Interviewer: The target is a YfiR family protein from an Acidobacteriota bacterium: MLAVLSTSAPSAAQEVVEVTPEYRLKAEFIHNFIKFIEWPDGAGGGPLTICVAGQNPFGSTLTTQVEGDTVSGRPIALRVILEPEDGCHVVFVPRTSLGPQAYLRQAQGTPTLTVGEAPDFVTQGGIIGFSMEAERVRFTIDQAAAEKAGLKISSRLLTLARQPE

The starting minibinder is: QSLEEIINRLKKLIRKAKKFEELDSYEQNLLMRLIAEVAELSGGGDFDDFDEDEYEDEDDYPPDYEEYEKELEEFKKDLEEFKKKLQ

The two are predicted to dock like this:
Amino acid sequence: MLAVLSTSAPSAAQEVVEVTPEYRLKAEFIHNFIKFIEWPDGAGGGPLTICVAGQNPFGSTLTTQVEGDTVSGRPIALRVILEPEDGCHVVFVPRTSLGPQAYLRQAQGTPTLTVGEAPDFVTQGGIIGFSMEAERVRFTIDQAAAEKAGLKISSRLLTLARQPE
Amino acid sequence: QSLEEIINRLKKLIRKAKKFEELDSYEQNLLMRLIAEVAELSGGGDFDDFDEDEYEDEDDYPPDYEEYEKELEEFKKDLEEFKKKLQ
Repeated sequence: MLAVLSTSAPSAAQEVVEVTPEYRLKAEFIHNFIKFIEWPDGAGGGPLTICVAGQNPFGSTLTTQVEGDTVSGRPIALRVILEPEDGCHVVFVPRTSLGPQAYLRQAQGTPTLTVGEAPDFVTQGGIIGFSMEAERVRFTIDQAAAEKAGLKISSRLLTLARQPE
Repeated sequence: QSLEEIINRLKKLIRKAKKFEELDSYEQNLLMRLIAEVAELSGGGDFDDFDEDEYEDEDDYPPDYEEYEKELEEFKKDLEEFKKKLQ
């Protein structure tokens, strides 16, 4: 019996990774957060850049949400970064990151909004921490950390955040 | 409908939202987006001084969550129409 595999593989058939409801919501929250925050005038003249550290859990969702939108006249750009780097106005550190501390250290002394999912992200010096309560996405904000970074957070966003414990 | 009326409607929606123990994340995101849109229309500053204590509170408690969802969607539609009239 001859079993010759002569099937042509379909070219470029990439499996579409579906974004979970959790990350669809978090993408929306990140898009909203930047509308409530002012970066200082010296934070560059190019697009407002959202950097996702390591593996991007949003797929194309966050890019699609911000495409064509502006904040304070700035277009919004998204980048995936594999190591801490300059030029990010937002750094999102997913829960799959092995070391959120490296991104937090890079952000020190810069006007960078740090957003993470680790339970202790804010206590480690991050500015915004996500958490899950059942199916709901919650967020906390360390206003003092934001002020130290030179970011102005609208009181309206602070009103909607959960109080840190 | 004037911008001032839109702002006042939004302030009432924010006050009602604070009376619920928990908003659904969809409604919270929608409310955040609407706040940002109205703030942009008003030059970016009108909501920084929001003070709920300045209003008589007719809608004590507890508000109907399904009615709130409906009010929020209706506000969204009215704001879209208001923005079109500004073009």

Designer: Every structure here is predicted, and every verdict on binding is computed, not measured.

Interviewer: Do the binder mutations glutamate in place of Lys18, histidine in place of Asn29 and glutamate in place of Phe47 give a stronger predicted partner?

Designer: No, a far weaker one, with no reliable docking. In the starting binder, Asn29 on helix 2 nestles against target Glu28 and Phe29 and hydrogen-bonds to Glu28 and Asn32. Histidine may fit poorly there, but the added acids could also be responsible.

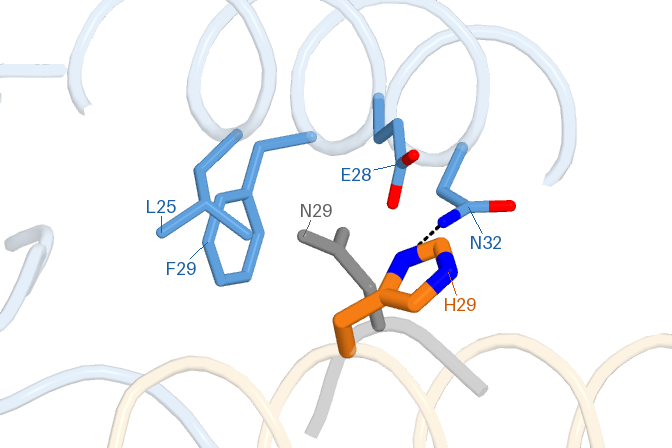
Histidine in place of Asn29 near target Leu25, Glu28, Phe29 and Asn32, with the old side chain gray, the new orange and target residues blue. The close-ups each come from a single predicted structure, whose polar contacts are dashed; the text goes by what most predictions agree on, which may be fewer bonds.

Interviewer: Are histidine in place of Ile14, glutamate in place of Tyr26 and asparagine in place of Asp46 favourable or unfavourable?

Designer: Favourable, by prediction, and this becomes the best design so far. Ile14 on helix 1 had no lasting contact. Histidine, able to pack and hydrogen-bond, lies against target Arg156 and Leu160 and bonds to Thr159 and the Arg156 backbone. It is the likeliest contributor, since the other two positions hardly reach the target.

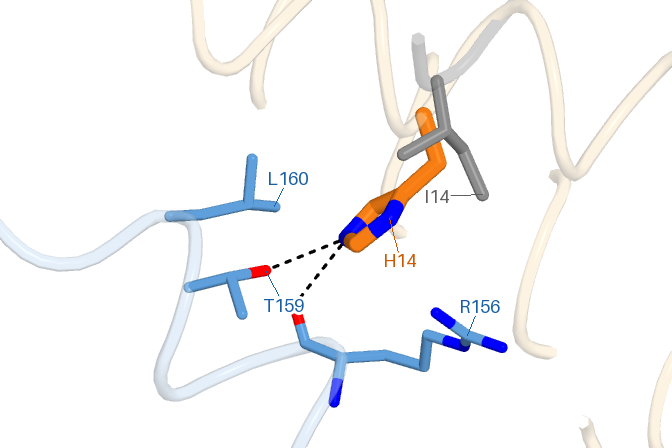
Histidine in place of Ile14, with target Arg156, Thr159 and Leu160.

Interviewer: Would ordering histidine in place of Lys11, lysine in place of Met32, methionine in place of Arg33 and glutamate in place of Ala36 get me a better binder?

Designer: No, a far worse one is predicted, without a trustworthy pose. Binder Met32 sits among target Phe29, Phe33, Phe36, Leu157 and Leu160. Burying a charge in that oily pocket is probably costly, though the mutation is not isolated.

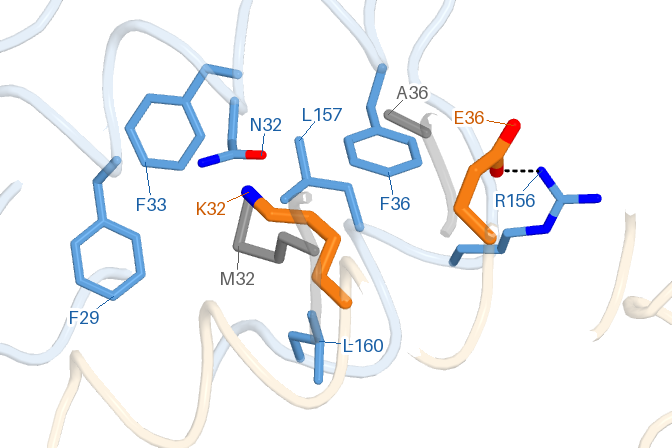
Lysine in place of Met32 and glutamate in place of Ala36, with target Phe29, Asn32, Phe33, Phe36, Arg156, Leu157 and Leu160.

Interviewer: Gain or loss: phenylalanine in place of Glu22, leucine in place of Glu26, glutamate in place of Met32 and glutamine in place of Asp51?

Designer: Seemingly a large loss, as no convincing complex is predicted. Binder Glu22 had a backbone hydrogen bond to target Arg136, but I suspect position 32 more: an acid should suit that pocket no better than a base.

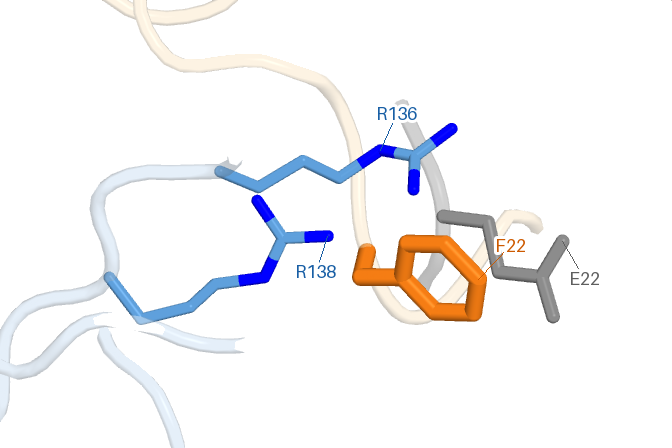
Phenylalanine in place of Glu22, overlaid on the earlier pose, with target Arg136 and Arg138.

Interviewer: Stronger, weaker or no change: glutamine in place of Leu23, valine in place of Ala36 and alanine in place of Phe47?

Designer: No predicted change, so none is kept. Binder position 23 still bonds to target Arg138 through its backbone, which needs no particular side chain. Val36 adds contact with target Phe36, while Ala47 trades target Arg156 for Phe36.

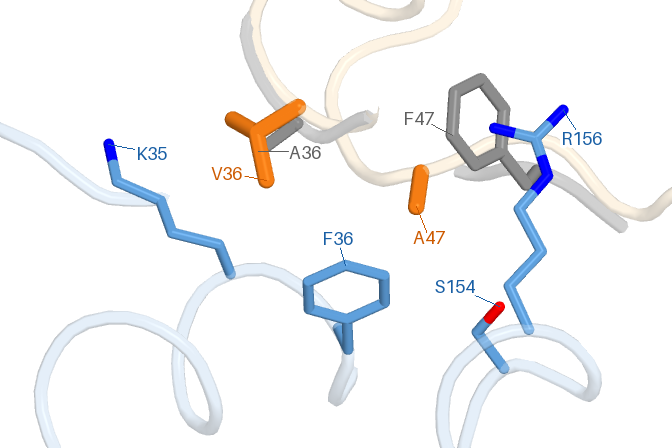
Alanine in place of Phe47 and valine in place of Ala36, with target Lys35, Phe36, Ser154 and Arg156.

Interviewer: Is it favourable to put arginine in place of Ser25, valine in place of Met32, tyrosine in place of Arg33 and alanine in place of Asp48?

Designer: No, it is predicted to be very unfavourable, with no dependable placement. Valine may be too short for the pocket Met32 fills. Arginine could also crowd the spot where little Ser25 meets target Leu25, Phe29 and the Val137 backbone.

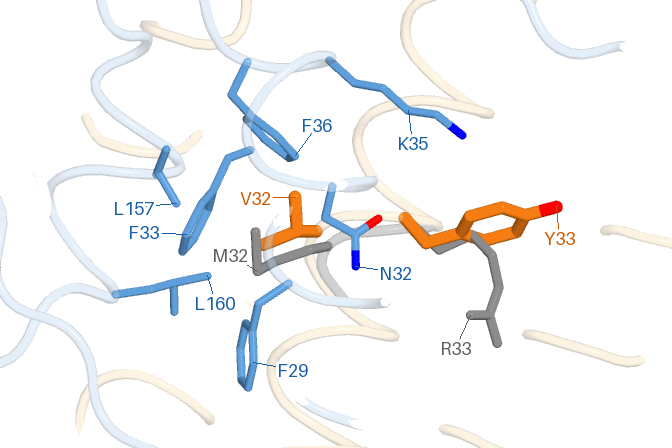
Valine in place of Met32 and tyrosine in place of Arg33, overlaid on the earlier pose, with target Phe29, Asn32, Phe33, Lys35, Phe36, Leu157 and Leu160.

Interviewer: Do isoleucine in place of Arg33, lysine in place of Ile35 and asparagine in place of Asp48 make a stronger partner?

Designer: No, a much weaker one is predicted, and its position is uncertain. Binder Ile35 rests on target Phe36, so lysine would bring a charge to a hydrophobic surface near target Arg156. Disturbing Asp48's bond to the target's Ser155 backbone might contribute.

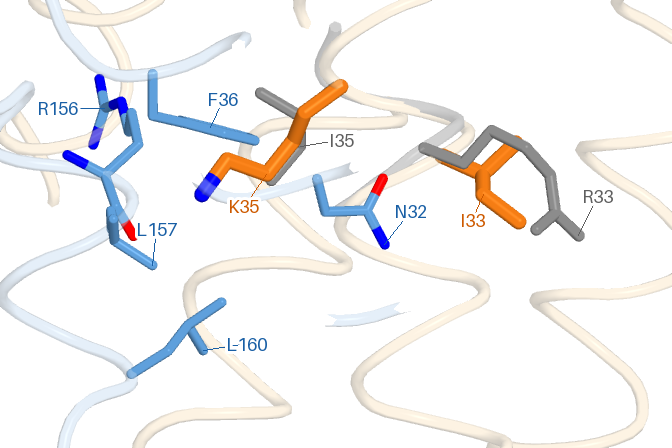
Lysine in place of Ile35 and isoleucine in place of Arg33, overlaid on the earlier pose, with target Asn32, Phe36, Arg156, Leu157 and Leu160.

Interviewer: Favourable or unfavourable: glutamate in place of each of Lys18, Asn29 and Asp48?

Designer: Strongly unfavourable in the prediction, which finds no credible pose. Binder Asn29 bonds to target Glu28, which would likely repel another acid. However, the first candidate also carried Glu18, so that remains a suspect.

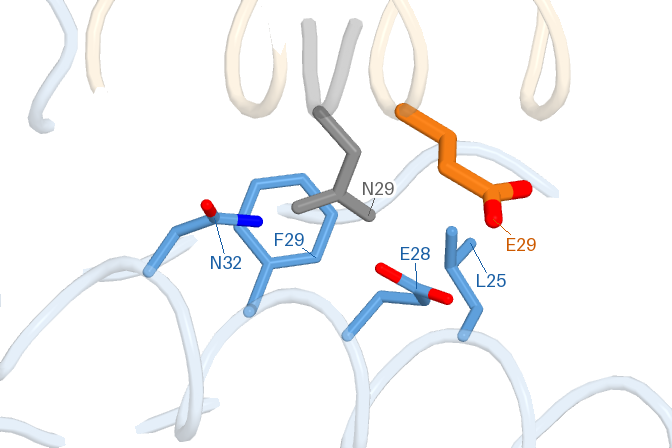
Glutamate in place of Asn29, with target Leu25, Glu28, Phe29 and Asn32.

Interviewer: Would methionine in place of Lys11, tyrosine in place of Phe47, and leucine in place of both Phe50 and Tyr65 be a better binder to order?

Designer: No, it is predicted to be far worse. In the binder's loop, Tyr47 packs against target Ser154 instead of Arg156, and Leu50 lacks Phe50's backbone bond to Arg156. Binder His14 and Leu23 also lose hydrogen bonds, suggesting a wider shift whose cause is unclear.

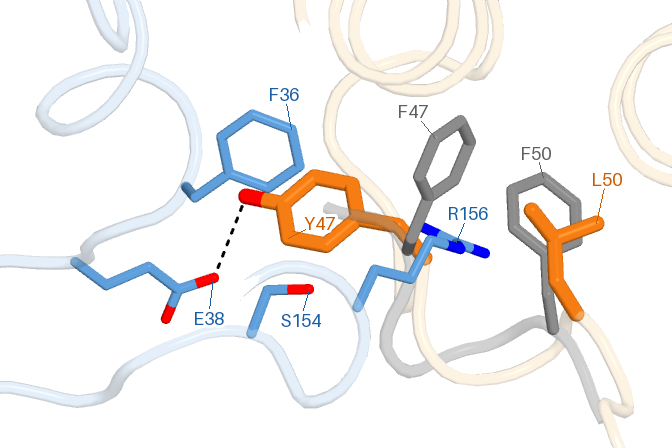
Tyrosine in place of Phe47 and leucine in place of Phe50, with target Phe36, Glu38, Ser154 and Arg156.

Interviewer: Are alanine in place of Lys18, isoleucine in place of Leu23, leucine in place of Gln28 and proline in place of Glu52 a gain or a loss?

Designer: Seemingly a gain in predicted binding, and all four join the best design so far. Gln28 lay against target Phe29; leucine also reaches target Leu160, plausibly a better match for two nonpolar neighbours. Ile23 retains the backbone bond to target Arg138, and binder Glu21 gains one to target Arg162. Ala18 only grazes the target and Pro52 stays clear, but credit cannot be divided.

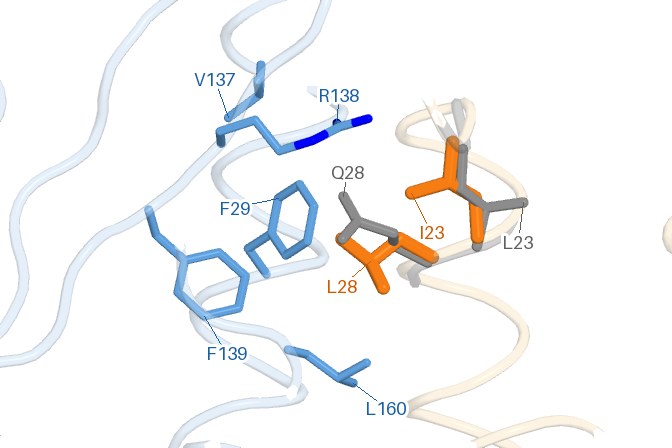
Leucine in place of Gln28 and isoleucine in place of Leu23, with target Phe29, Val137, Arg138, Phe139 and Leu160.

Interviewer: Where do threonine in place of Glu22, tyrosine in place of Leu28 and alanine in place of Asn29 fall: stronger, weaker or unchanged?

Designer: Much weaker, as modelled. Thr22 gives up a salt bridge and backbone bond to target Arg136. Ala29 loses asparagine's side-chain bonds and its packing against target Phe29. Tyr28 newly reaches target Phe139, yet binder Ser25, Leu31 and Met32 each lose a contact, perhaps displaced by its bulk.

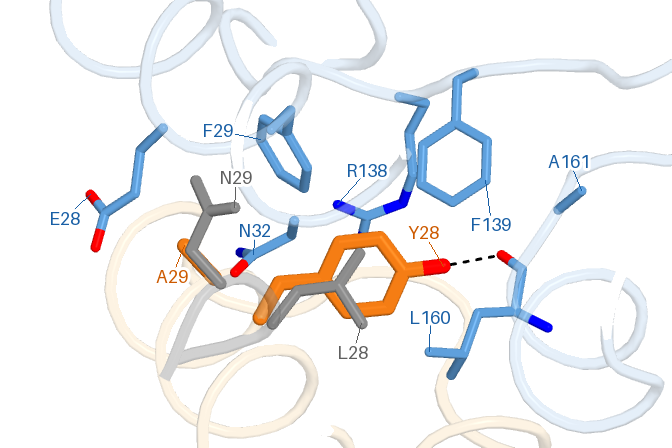
Alanine in place of Asn29 and tyrosine in place of Leu28, with target Glu28, Phe29, Asn32, Arg138, Phe139, Leu160 and Ala161.

Interviewer: Do aspartate in place of Glu22, leucine in place of Asn29, lysine in place of Arg33 and leucine in place of Phe50 make a favourable change?

Designer: The prediction is neutral, so they are dropped. Leu29 loses the hydrogen bonds but still packs against target Glu28 and Phe29, suggesting that fit matters more than polarity. Lys33 forms a salt bridge to target Glu28, possibly offsetting the one Asp22 loses with target Arg136.

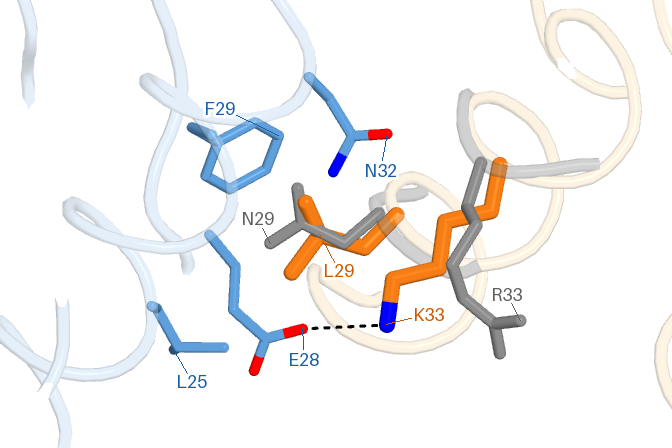
Leucine in place of Asn29 and lysine in place of Arg33, with target Leu25, Glu28, Phe29 and Asn32.

Interviewer: Do aspartate in place of Lys11, methionine in place of Ile35 and leucine in place of Phe50 give a stronger partner?

Designer: No, an equivalent one by prediction, and it is not kept. Met35 preserves the packing against target Phe36 and Arg156, as another hydrophobic residue might. Asp11 gains a salt bridge to that arginine while Leu50 draws away from it.

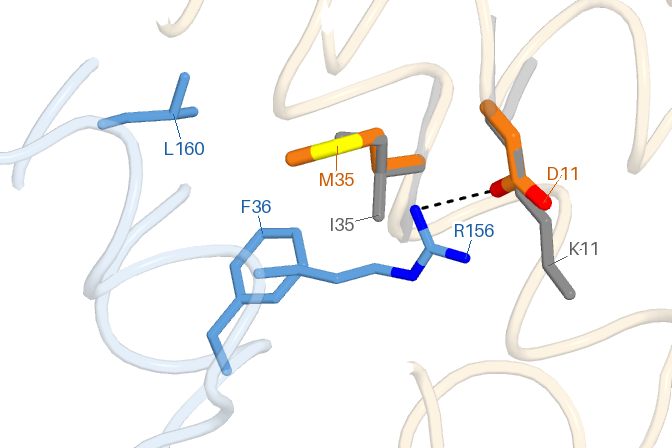
Methionine in place of Ile35 and aspartate in place of Lys11, with target Phe36, Arg156 and Leu160.

Interviewer: Favourable or unfavourable: aspartate in place of Lys11, leucine in place of Asn29 and proline in place of Phe47?

Designer: Neither; the prediction looks neutral, and nothing carries forward. Leu29 again packs without hydrogen bonds, and again a salt bridge from binder position 33 to target Glu28 may compensate. Asp11 pairs with target Arg156, and Pro47 lies against target Phe36, Ser154 and Arg156.

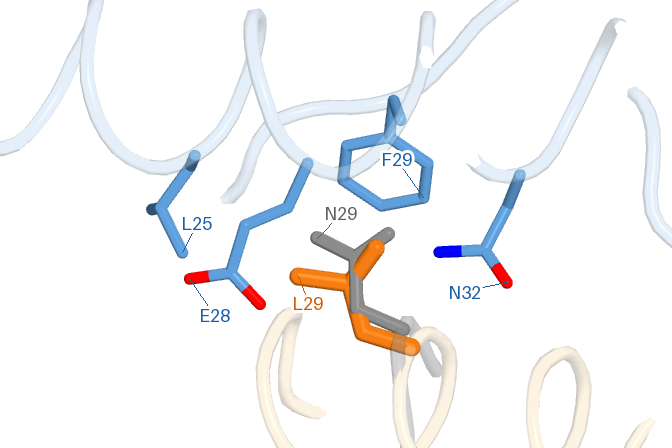
Leucine in place of Asn29, with target Leu25, Glu28, Phe29 and Asn32.

Interviewer: Would ordering alanine in place of both Glu26 and Phe47, glutamate in place of Leu31 and leucine in place of Phe50 improve my binder?

Designer: No, an equivalent binder is expected, so the best design so far stands. All four binder positions loosen their contacts: 26 with target Leu25, 31 with Leu160, and 47 and 50 with Arg156. Those contacts appear dispensable.

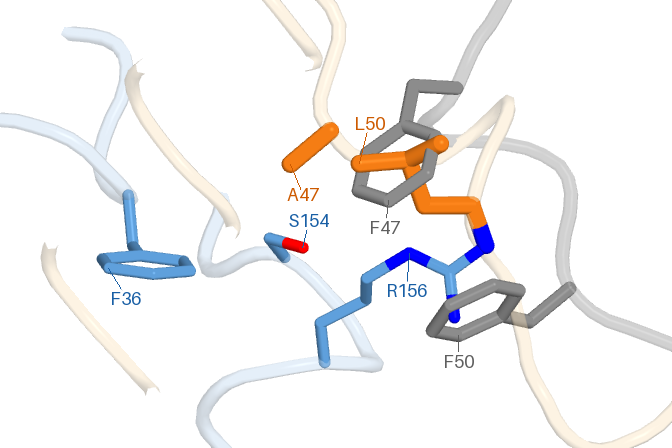
Alanine in place of Phe47 and leucine in place of Phe50, with the old binder overlaid on the new pose, near target Phe36, Ser154 and Arg156.

Interviewer: Gain or loss: aspartate in place of both Ala18 and Glu21, alanine in place of Ser25 and glycine in place of Arg33?

Designer: Seemingly a loss in predicted binding. Ala25 still packs but lacks serine's hydrogen bonds to target Arg138 and the Val137 backbone. Asp21 loses the backbone bond to target Arg162, and glycine may loosen helix 2. Any of these could contribute.

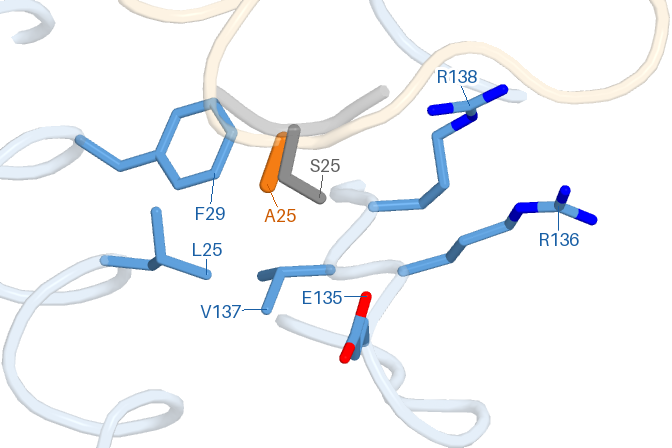
Alanine in place of Ser25, with target Leu25, Phe29, Glu135, Arg136, Val137 and Arg138.

Interviewer: Which design comes out best overall?

Designer: The tenth candidate, predicted to bind far better than the start, with a confidently modelled interface. It carries His14, Ala18, Ile23, Glu26, Leu28, Asn46 and Pro52: QSLEEIINRLKKLHRKAAKFEEIDSEELNLLMRLIAEVAELSGGGNFDDFDPDEYEDEDDYPPDYEEYEKELEEFKKDLEEFKKKLQ

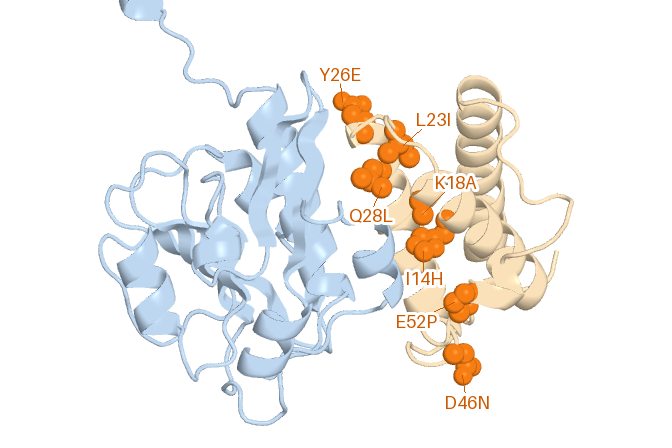
The final complex, with the target pale blue, the binder pale orange and side chains that differ from the start as orange spheres.

Interviewer: What does this target want from a binder?

Designer: The predictions favour a helix presenting hydrophobic side chains to target Phe29, Phe33, Phe36, Leu157 and Leu160: on the binder, methionine at 32, leucine at 28, and isoleucine or methionine at 35. Around these, they favour histidine at 14 beside target Arg156 and Thr159, a small hydrogen-bonding serine at 25, and asparagine or leucine at 29. Binder residues 21 to 23 add backbone bonds to target arginines, while 47 and 50 accept some smaller side chains.

They argue against charges at binder positions 32 and 35, shortening Met32, acids at 18 or 29, and bulky residues at 25 or 28. Because the mutations always came in groups, each preference is an inference.